The starting design is a nanobody modelled against a putative transmembrane protein from Alphaproteobacteria, which it meets mainly through CDR2 and CDR3. Every structure and binding effect described here is computed, and none is measured.

Target sequence: MLSALNTARRSDGQGPLVISESLCRAALSHARDLAGQGLVGHRGTDGSTPAMRAPRTGFDGRVLGEVVARAPDHEVSVLRDWLDQPESRAVLLDPQARQMGVARHVTPDGMGWWVLLVGTGGDQG

Starting nanobody: EVQLVESGGGLVQPGGSLRLSCAASGFTISSYVMAWFRQAPGKEREFVAESFDSRNIRYGASVVGRFTMSRDDSKNTVYLQMNSLRAEDTAVYYCAAQRKYRADDPIDYWGQGTLVTVSS

Here is the predicted structure of the unmutated complex.
């Protein structure tokens, strides 16, 4: 995921992202929450937003965006689909972004629940 | 100019139903998470429902099972069907829009609100 996104960012004239372990933990927590809800969205069952959730796992920067998807567990083109849509593409290619976290949660029915966060100003980058 | 205009509020008896509409102009709702909030007198604004798209709609605990949100992107309009209304549902109901995938909390656009009064 990171290598492919950084290739797309370089082609767009943007700087590379680095993995934030804190953002990966926040992404996994939200992916599990979405699976429990049975729907995609940004709000957690506790009413939380991405900006509220990231500090819970130790991310000390600013969250710029969150992309979400529900796709079969063998679907490996989630990044391609996000880059093909203008709204999600704008988040993934944000010039200010410096860190990312990504997670997938697979439910027993084989569905994948994907969350990717981008942030800036974190200590991981 | 961007506008969100709510309609359909009014006076209704407990157990009754109302359908709210919110017509958007100046932007296309398909790129937005659309939401309903409400504010009762003397209380903070409360989340009611949000629609990420037509298939992904989330409700606040106080209204789940009684309210149904829907959206019609071709008419640039969202709806809130309110059933089994109670006195505590009395509030000004606001339509709201936030651009998809942005992480910050600010709602990009708010409507002016429509009053719903549930009273004997």

Residues are numbered sequentially along each chain, not by an antibody scheme. CDR2 lies along the target loop from L39 to G44, and the binder's E50 forms a salt bridge with target R43, which framework residue F47 also contacts. In CDR3, Y101 and A103 make backbone hydrogen bonds to a target strand, at E66 and L64 respectively. Each design is compared with the reference, the best design so far, initially this one.

The first design is R58Y/D105E. In CDR2, R58 rests against the like-charged target R43 and hydrogen-bonds to the G44 backbone, while D105 in CDR3 has no steady contact. Predicted affinity is essentially unchanged. Y58 contacts target Q37 and R43 through T45, bonding to the G44 and T45 backbone, and E105 stays free. Removing the charge clash brings no net gain in this pairing.

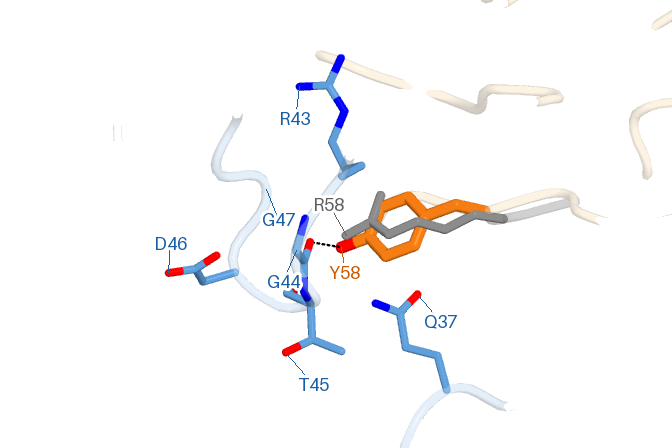
R58Y is shown near target Q37, R43, G44 and T45, with the old side chain gray, the new one orange and the target's residues blue. These views use one predicted model apiece and draw its polar contacts as dashes; a bond that most other predictions lack is treated as absent in the text.

R58D/R102L reverses the charge beside target R43 and replaces the CDR3 arginine that forms a salt bridge with target D94. Predicted affinity falls sharply, and the complex cannot be modelled reliably. Aspartate might seem a natural partner for R43, but it is short and would add a second acid near the binder's E50. Either swap could be responsible.

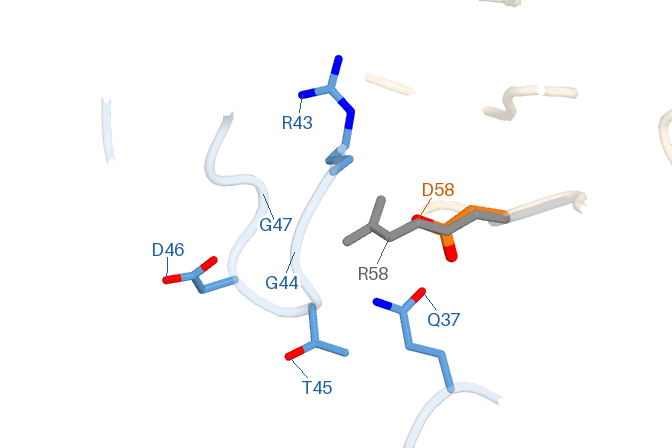
R58D is laid onto the earlier pose, near target Q37, R43, G44 and T45.

Y101F/R102N alters adjacent CDR3 residues. Y101 lies against target H42, E66, V67, E87, S88 and V91, and R102 pairs with D94. The swaps are predicted to weaken binding. F101 keeps the backbone hydrogen bonds and most of the packing, apart from V91, but N102 has no steady partner. The binder's D105 gains a salt bridge to R43, while R58 loses its bond to G44 and A103 leaves target P50. Losing the long, basic side chain at 102 may contribute.

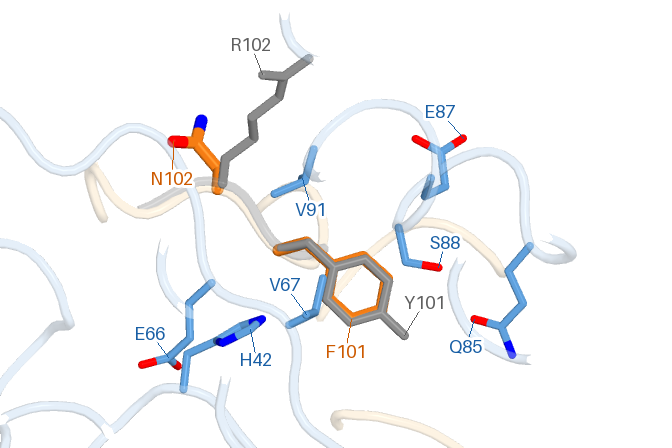
Y101F/R102N is shown with target H42, E66, V67, E87, S88 and V91.

R58Q alone replaces the arginine that sits against target R43 and bonds to G44. It is predicted to boost binding and becomes the reference. Q58 hydrogen-bonds to target Q37 and the R43 backbone and packs against L39 and R43, while the binder's D104 gains contact with L64. Glutamine probably suits the site because it removes the repulsion and also places an amide within reach of polar partners.

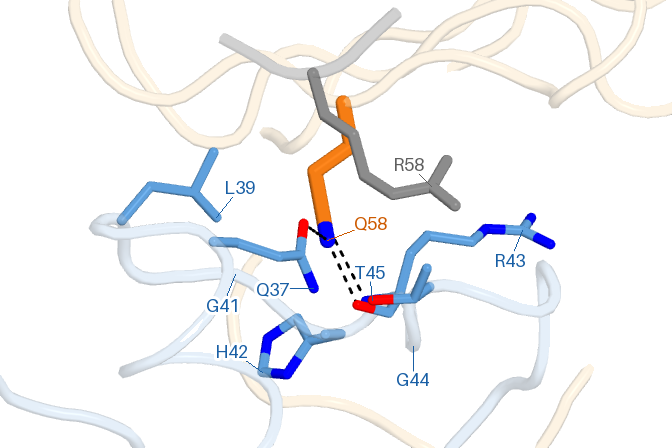
R58Q is shown with target Q37, L39, R43 and G44.

Q98L/R102K changes CDR3, where Q98 has no steady contact and R102 now only grazes target L64, G65 and V91. The predicted effect is positive, and both swaps join the reference. L98 remains off the target, K102 brushes the same residues and D94, and S31 in CDR1 loses its hydrogen bond and packing with target E87. These contacts do not explain the gain or assign it to either swap.

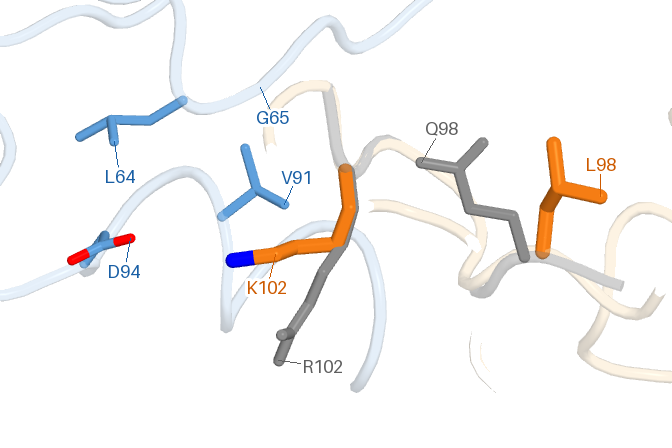
Q98L/R102K is shown with target L64, G65, V91 and D94.

In I57F/Y101M, the outgoing I57 of CDR2 only skims target L39, whereas Y101 packs between the E66–V67 strand and the helix bearing E87, S88 and V91. The pair is computed to be strongly unfavorable. F57 stays peripheral, but M101 retains only the E87 contact and loses the backbone bonds to H42 and E66. A flexible methionine probably cannot seat the loop as a flat ring does, although neither swap is tested alone.

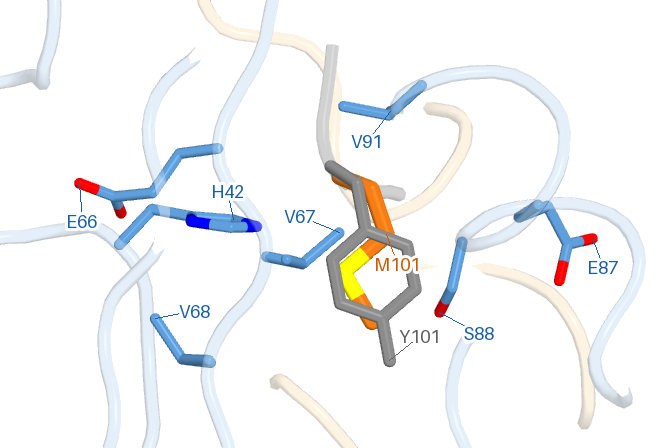
Y101M is shown with target H42, E66, V67, E87, S88 and V91.

I57N/P106E replaces the isoleucine at the edge of target L39 and a CDR3 proline with no steady contact. Predicted binding holds level, so the reference stays. N57 is equally marginal and E106 finds no partner. Changes elsewhere may cancel: S31 regains E87 and Y101 packs against H42, while A103 loses target P50, G65 and its bond to L64.

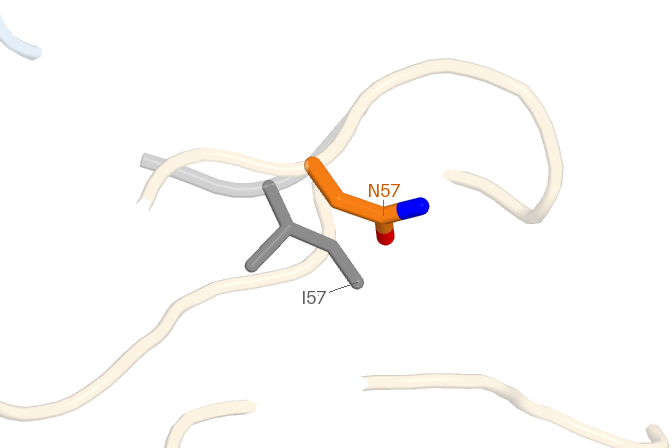
I57N is shown, with no target residue close enough to draw.

The next design makes I57N by itself, at the same light contact with target L39. Predicted affinity falls. N57 still only brushes L39, Y101 gains H42 and A103 loses P50, which offers no clear explanation. Isoleucine may help support the shape of CDR2. The comparison also suggests that P106E offsets a cost in the preceding design.

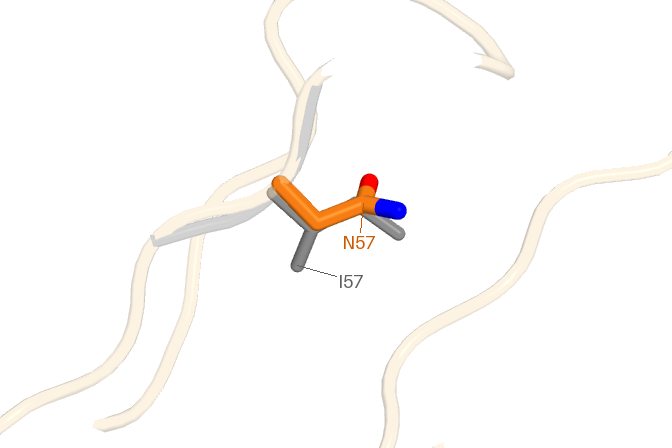
The single swap I57N is shown, with no target residue in drawing range.

F52K puts lysine in place of the CDR2 ring that lies against target V40, G41, H42 and V68. This is predicted to diminish binding greatly, and no dependable pose emerges. The likely reason is that lysine gives up broad nonpolar packing and brings a charge to a patch lined with valines.

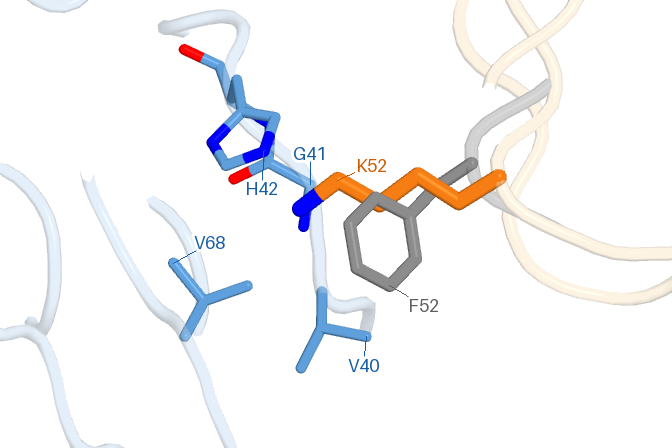
F52K is laid onto the earlier pose, near target V40, G41, H42 and V68.

Q58R/K102R restores both original arginines. Q58 hydrogen-bonds to target Q37 and the R43 backbone, and K102 lightly touches L64, G65, V91 and D94. The predicted effect is strongly negative. The pose shifts, leaving R58 near the like charge of R43 without those bonds and R102 just reaching P50. F47 loses R43 and A103 loses P50 and G65, although S31 and Y101 gain contacts. Renewed repulsion plausibly contributes, and Q98L, the only swap left, appears insufficient by itself.

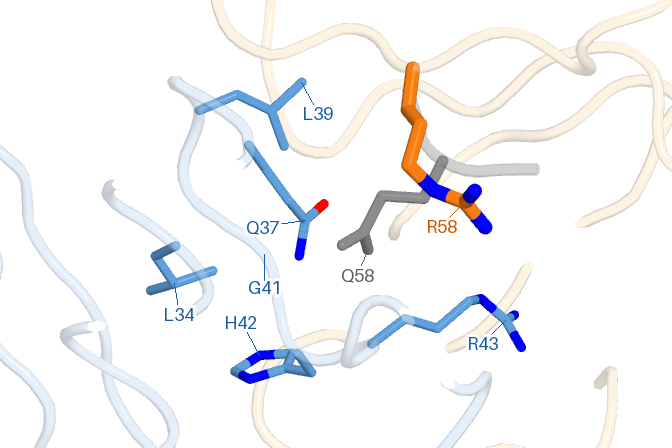
Q58R is shown with target Q37, L39, H42 and R43.

F52N/N56L exchanges polar and nonpolar character within CDR2. F52 covers target V40 through H42 and V68, while N56 contacts L39 and V40 and hydrogen-bonds to the V40 backbone. Predicted affinity falls steeply, with no reliable placement of the binder. Asparagine cannot match the ring's surface and leucine has no side-chain hydrogen-bonding group, so both may contribute.

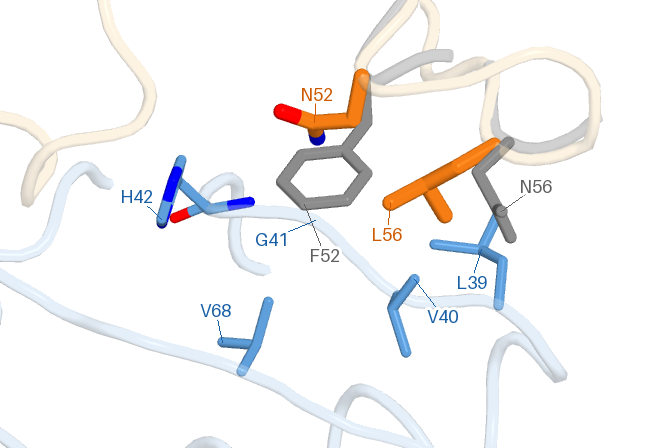
F52N/N56L is laid onto the earlier pose, near target L39, V40, G41, H42 and V68.

V33I enlarges a CDR1 residue with no steady target contact. The swap is computed to be neutral and is not kept. I33 just reaches target H42, apparently too lightly to matter here.

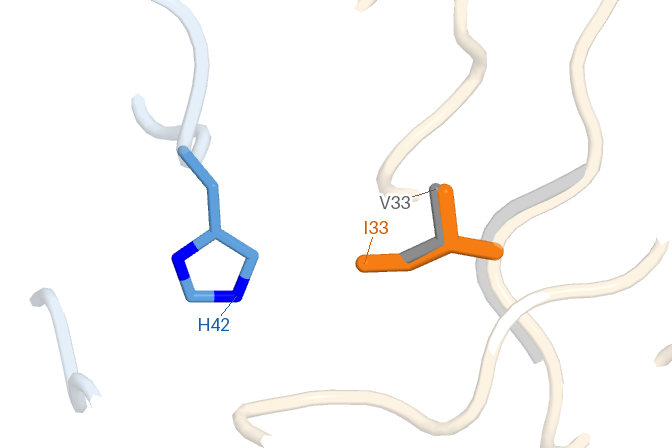
V33I is shown beside target H42.

N56R/Q58N replaces the CDR2 amides that bond to the target, N56 at V40 and Q58 at Q37 and R43. Together the swaps are predicted to weaken binding severely, and the pose becomes uncertain. Arginine may be too bulky at 56, and asparagine may be too short to make the bonds of Q58, but the effects cannot be separated.

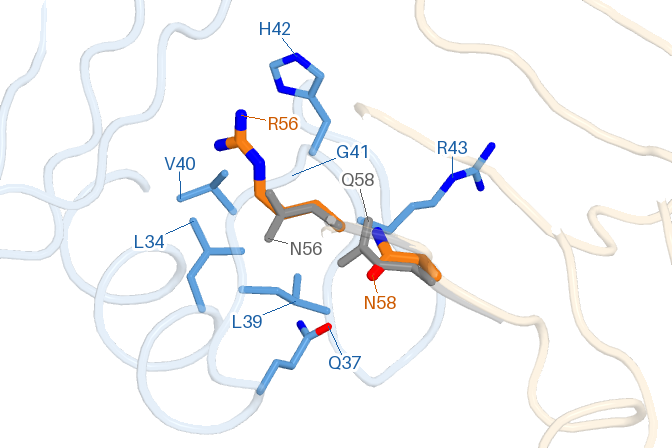
N56R/Q58N is laid onto the earlier pose, near target Q37, L39, V40 and R43.

Y101F alone removes the hydroxyl from the ring that contacts target E66, V67, E87, S88 and V91. Predicted affinity stays about the same, and the reference keeps tyrosine. F101 preserves all of this packing and the backbone bonds to H42 and E66. The ring thus seems to matter more than its hydroxyl, which points to R102N in the earlier Y101F/R102N result, albeit on a different reference.

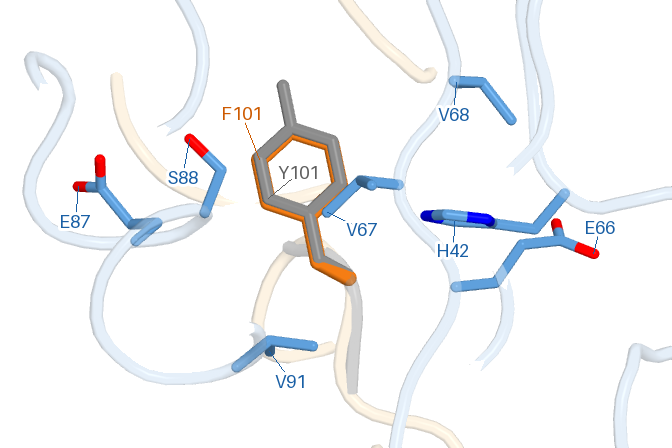
Y101F is shown with target H42, E66, V67, E87, S88 and V91.

S31R/N56I replaces a serine that grazes target E87 and the asparagine bonded to the V40 backbone. The combination is computed to be highly unfavorable and yields no trustworthy pose. Arginine could in principle pair with E87, but isoleucine cannot supply an amide's hydrogen bond. The result fits a need for N56, though a cost from S31R remains possible.

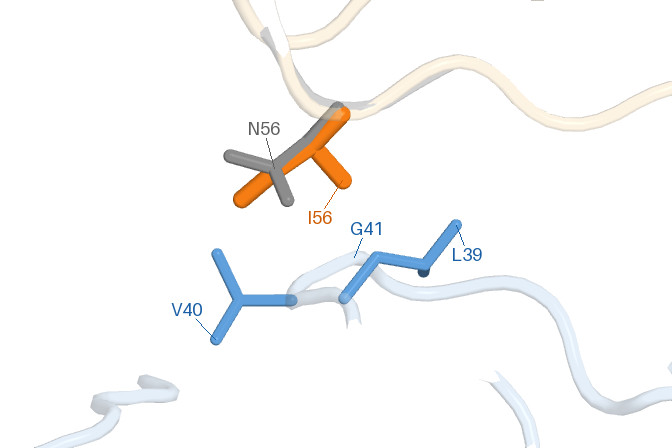
N56I is laid onto the earlier pose, near target L39, V40 and G41.

V33I/P106E combines swaps at two positions without steady target contact. Predicted affinity rises, and this design becomes the reference. I33 brushes target H42 and E106 stays free. Elsewhere, S31 packs against E87, Y101 gains H42, and the backbone bond of A103 moves from L64 to target A51, while Q58 loses L39 and A103 loses P50. Since V33I alone is neutral, P106E probably contributes, alone or with V33I, perhaps by letting CDR3 settle differently once the rigid proline is gone.

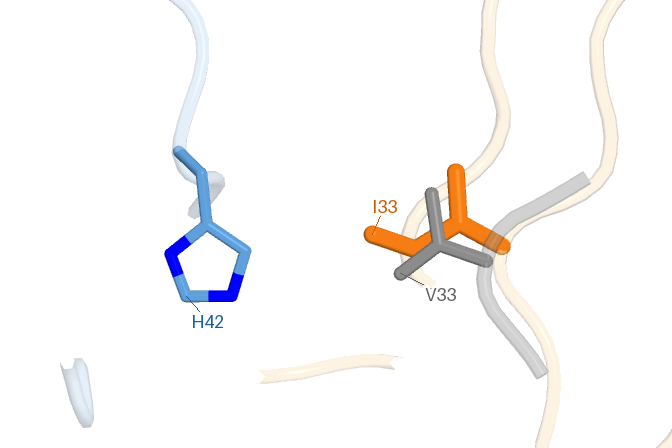
V33I, from the V33I/P106E design, is shown beside target H42.

Q58E/Y101F changes the glutamine bonded to target Q37 and R43 and the tyrosine set between the target's strand and helix. The pair is predicted to diminish binding sharply, and no pose can be assigned with confidence. Because Y101F is neutral on the previous reference, Q58E is the likelier cause. Glutamate matches glutamine in length but cannot donate a side-chain hydrogen bond, and its charge may conflict with the binder's E50.

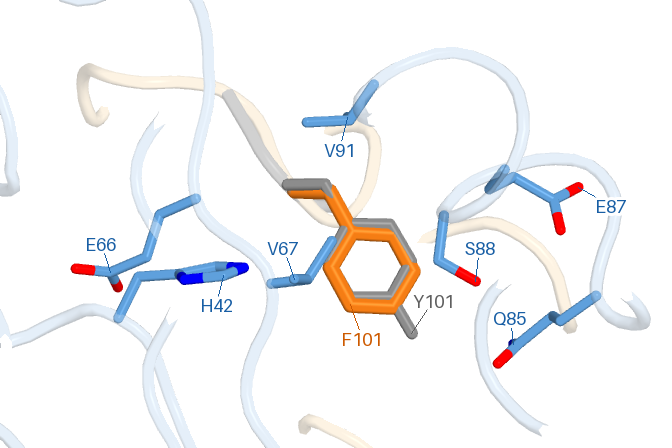
Y101F, from the Q58E/Y101F design, is shown with target H42, E66, V67, E87, S88 and V91.

The best design overall carries V33I/R58Q/Q98L/R102K/P106E and is predicted to bind far more strongly than the start. In its confidently modelled interface, N56 also hydrogen-bonds to target R70, and D105 contacts target T49.

Final nanobody: EVQLVESGGGLVQPGGSLRLSCAASGFTISSYIMAWFRQAPGKEREFVAESFDSRNIQYGASVVGRFTMSRDDSKNTVYLQMNSLRAEDTAVYYCAALRKYKADDEIDYWGQGTLVTVSS

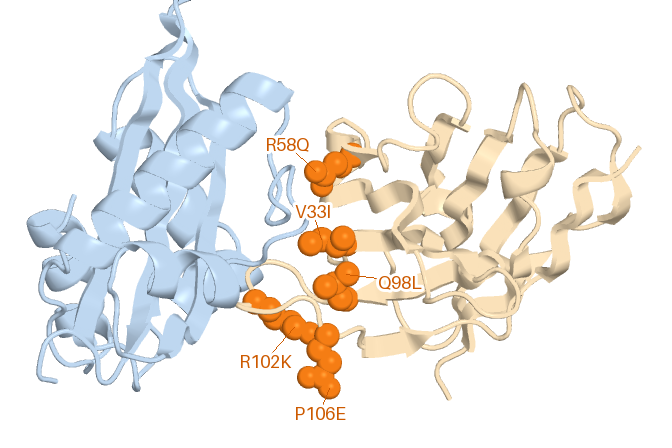
The whole final complex is shown with the target pale blue, the binder pale orange and the side chains that differ from the start as orange spheres.

For this target, the predictions favor an aromatic ring at binder position 52, against V40 through H42 and V68, and another at 101, between the E66 strand and the E87 helix. Tyrosine and phenylalanine both serve at 101. They also favor neutral amides along the target loop: glutamine at 58 for Q37 and the R43 backbone, and asparagine at 56 for V40, although 56 is only ever changed alongside another position. E50 and F47 flank target R43 in the final model but are untested. At the margins, the preferred set is isoleucine at 33 and 57, leucine at 98, lysine at 102 and glutamate at 106, most of it supported only in combination.

The predictions argue against lysine at 52 and asparagine at 57 and, less directly, against a nonaromatic residue at 101 or bulky replacements at 56. Charge of either sign at 58 also appears best avoided, even though the neighboring target R43 might seem to invite an acid.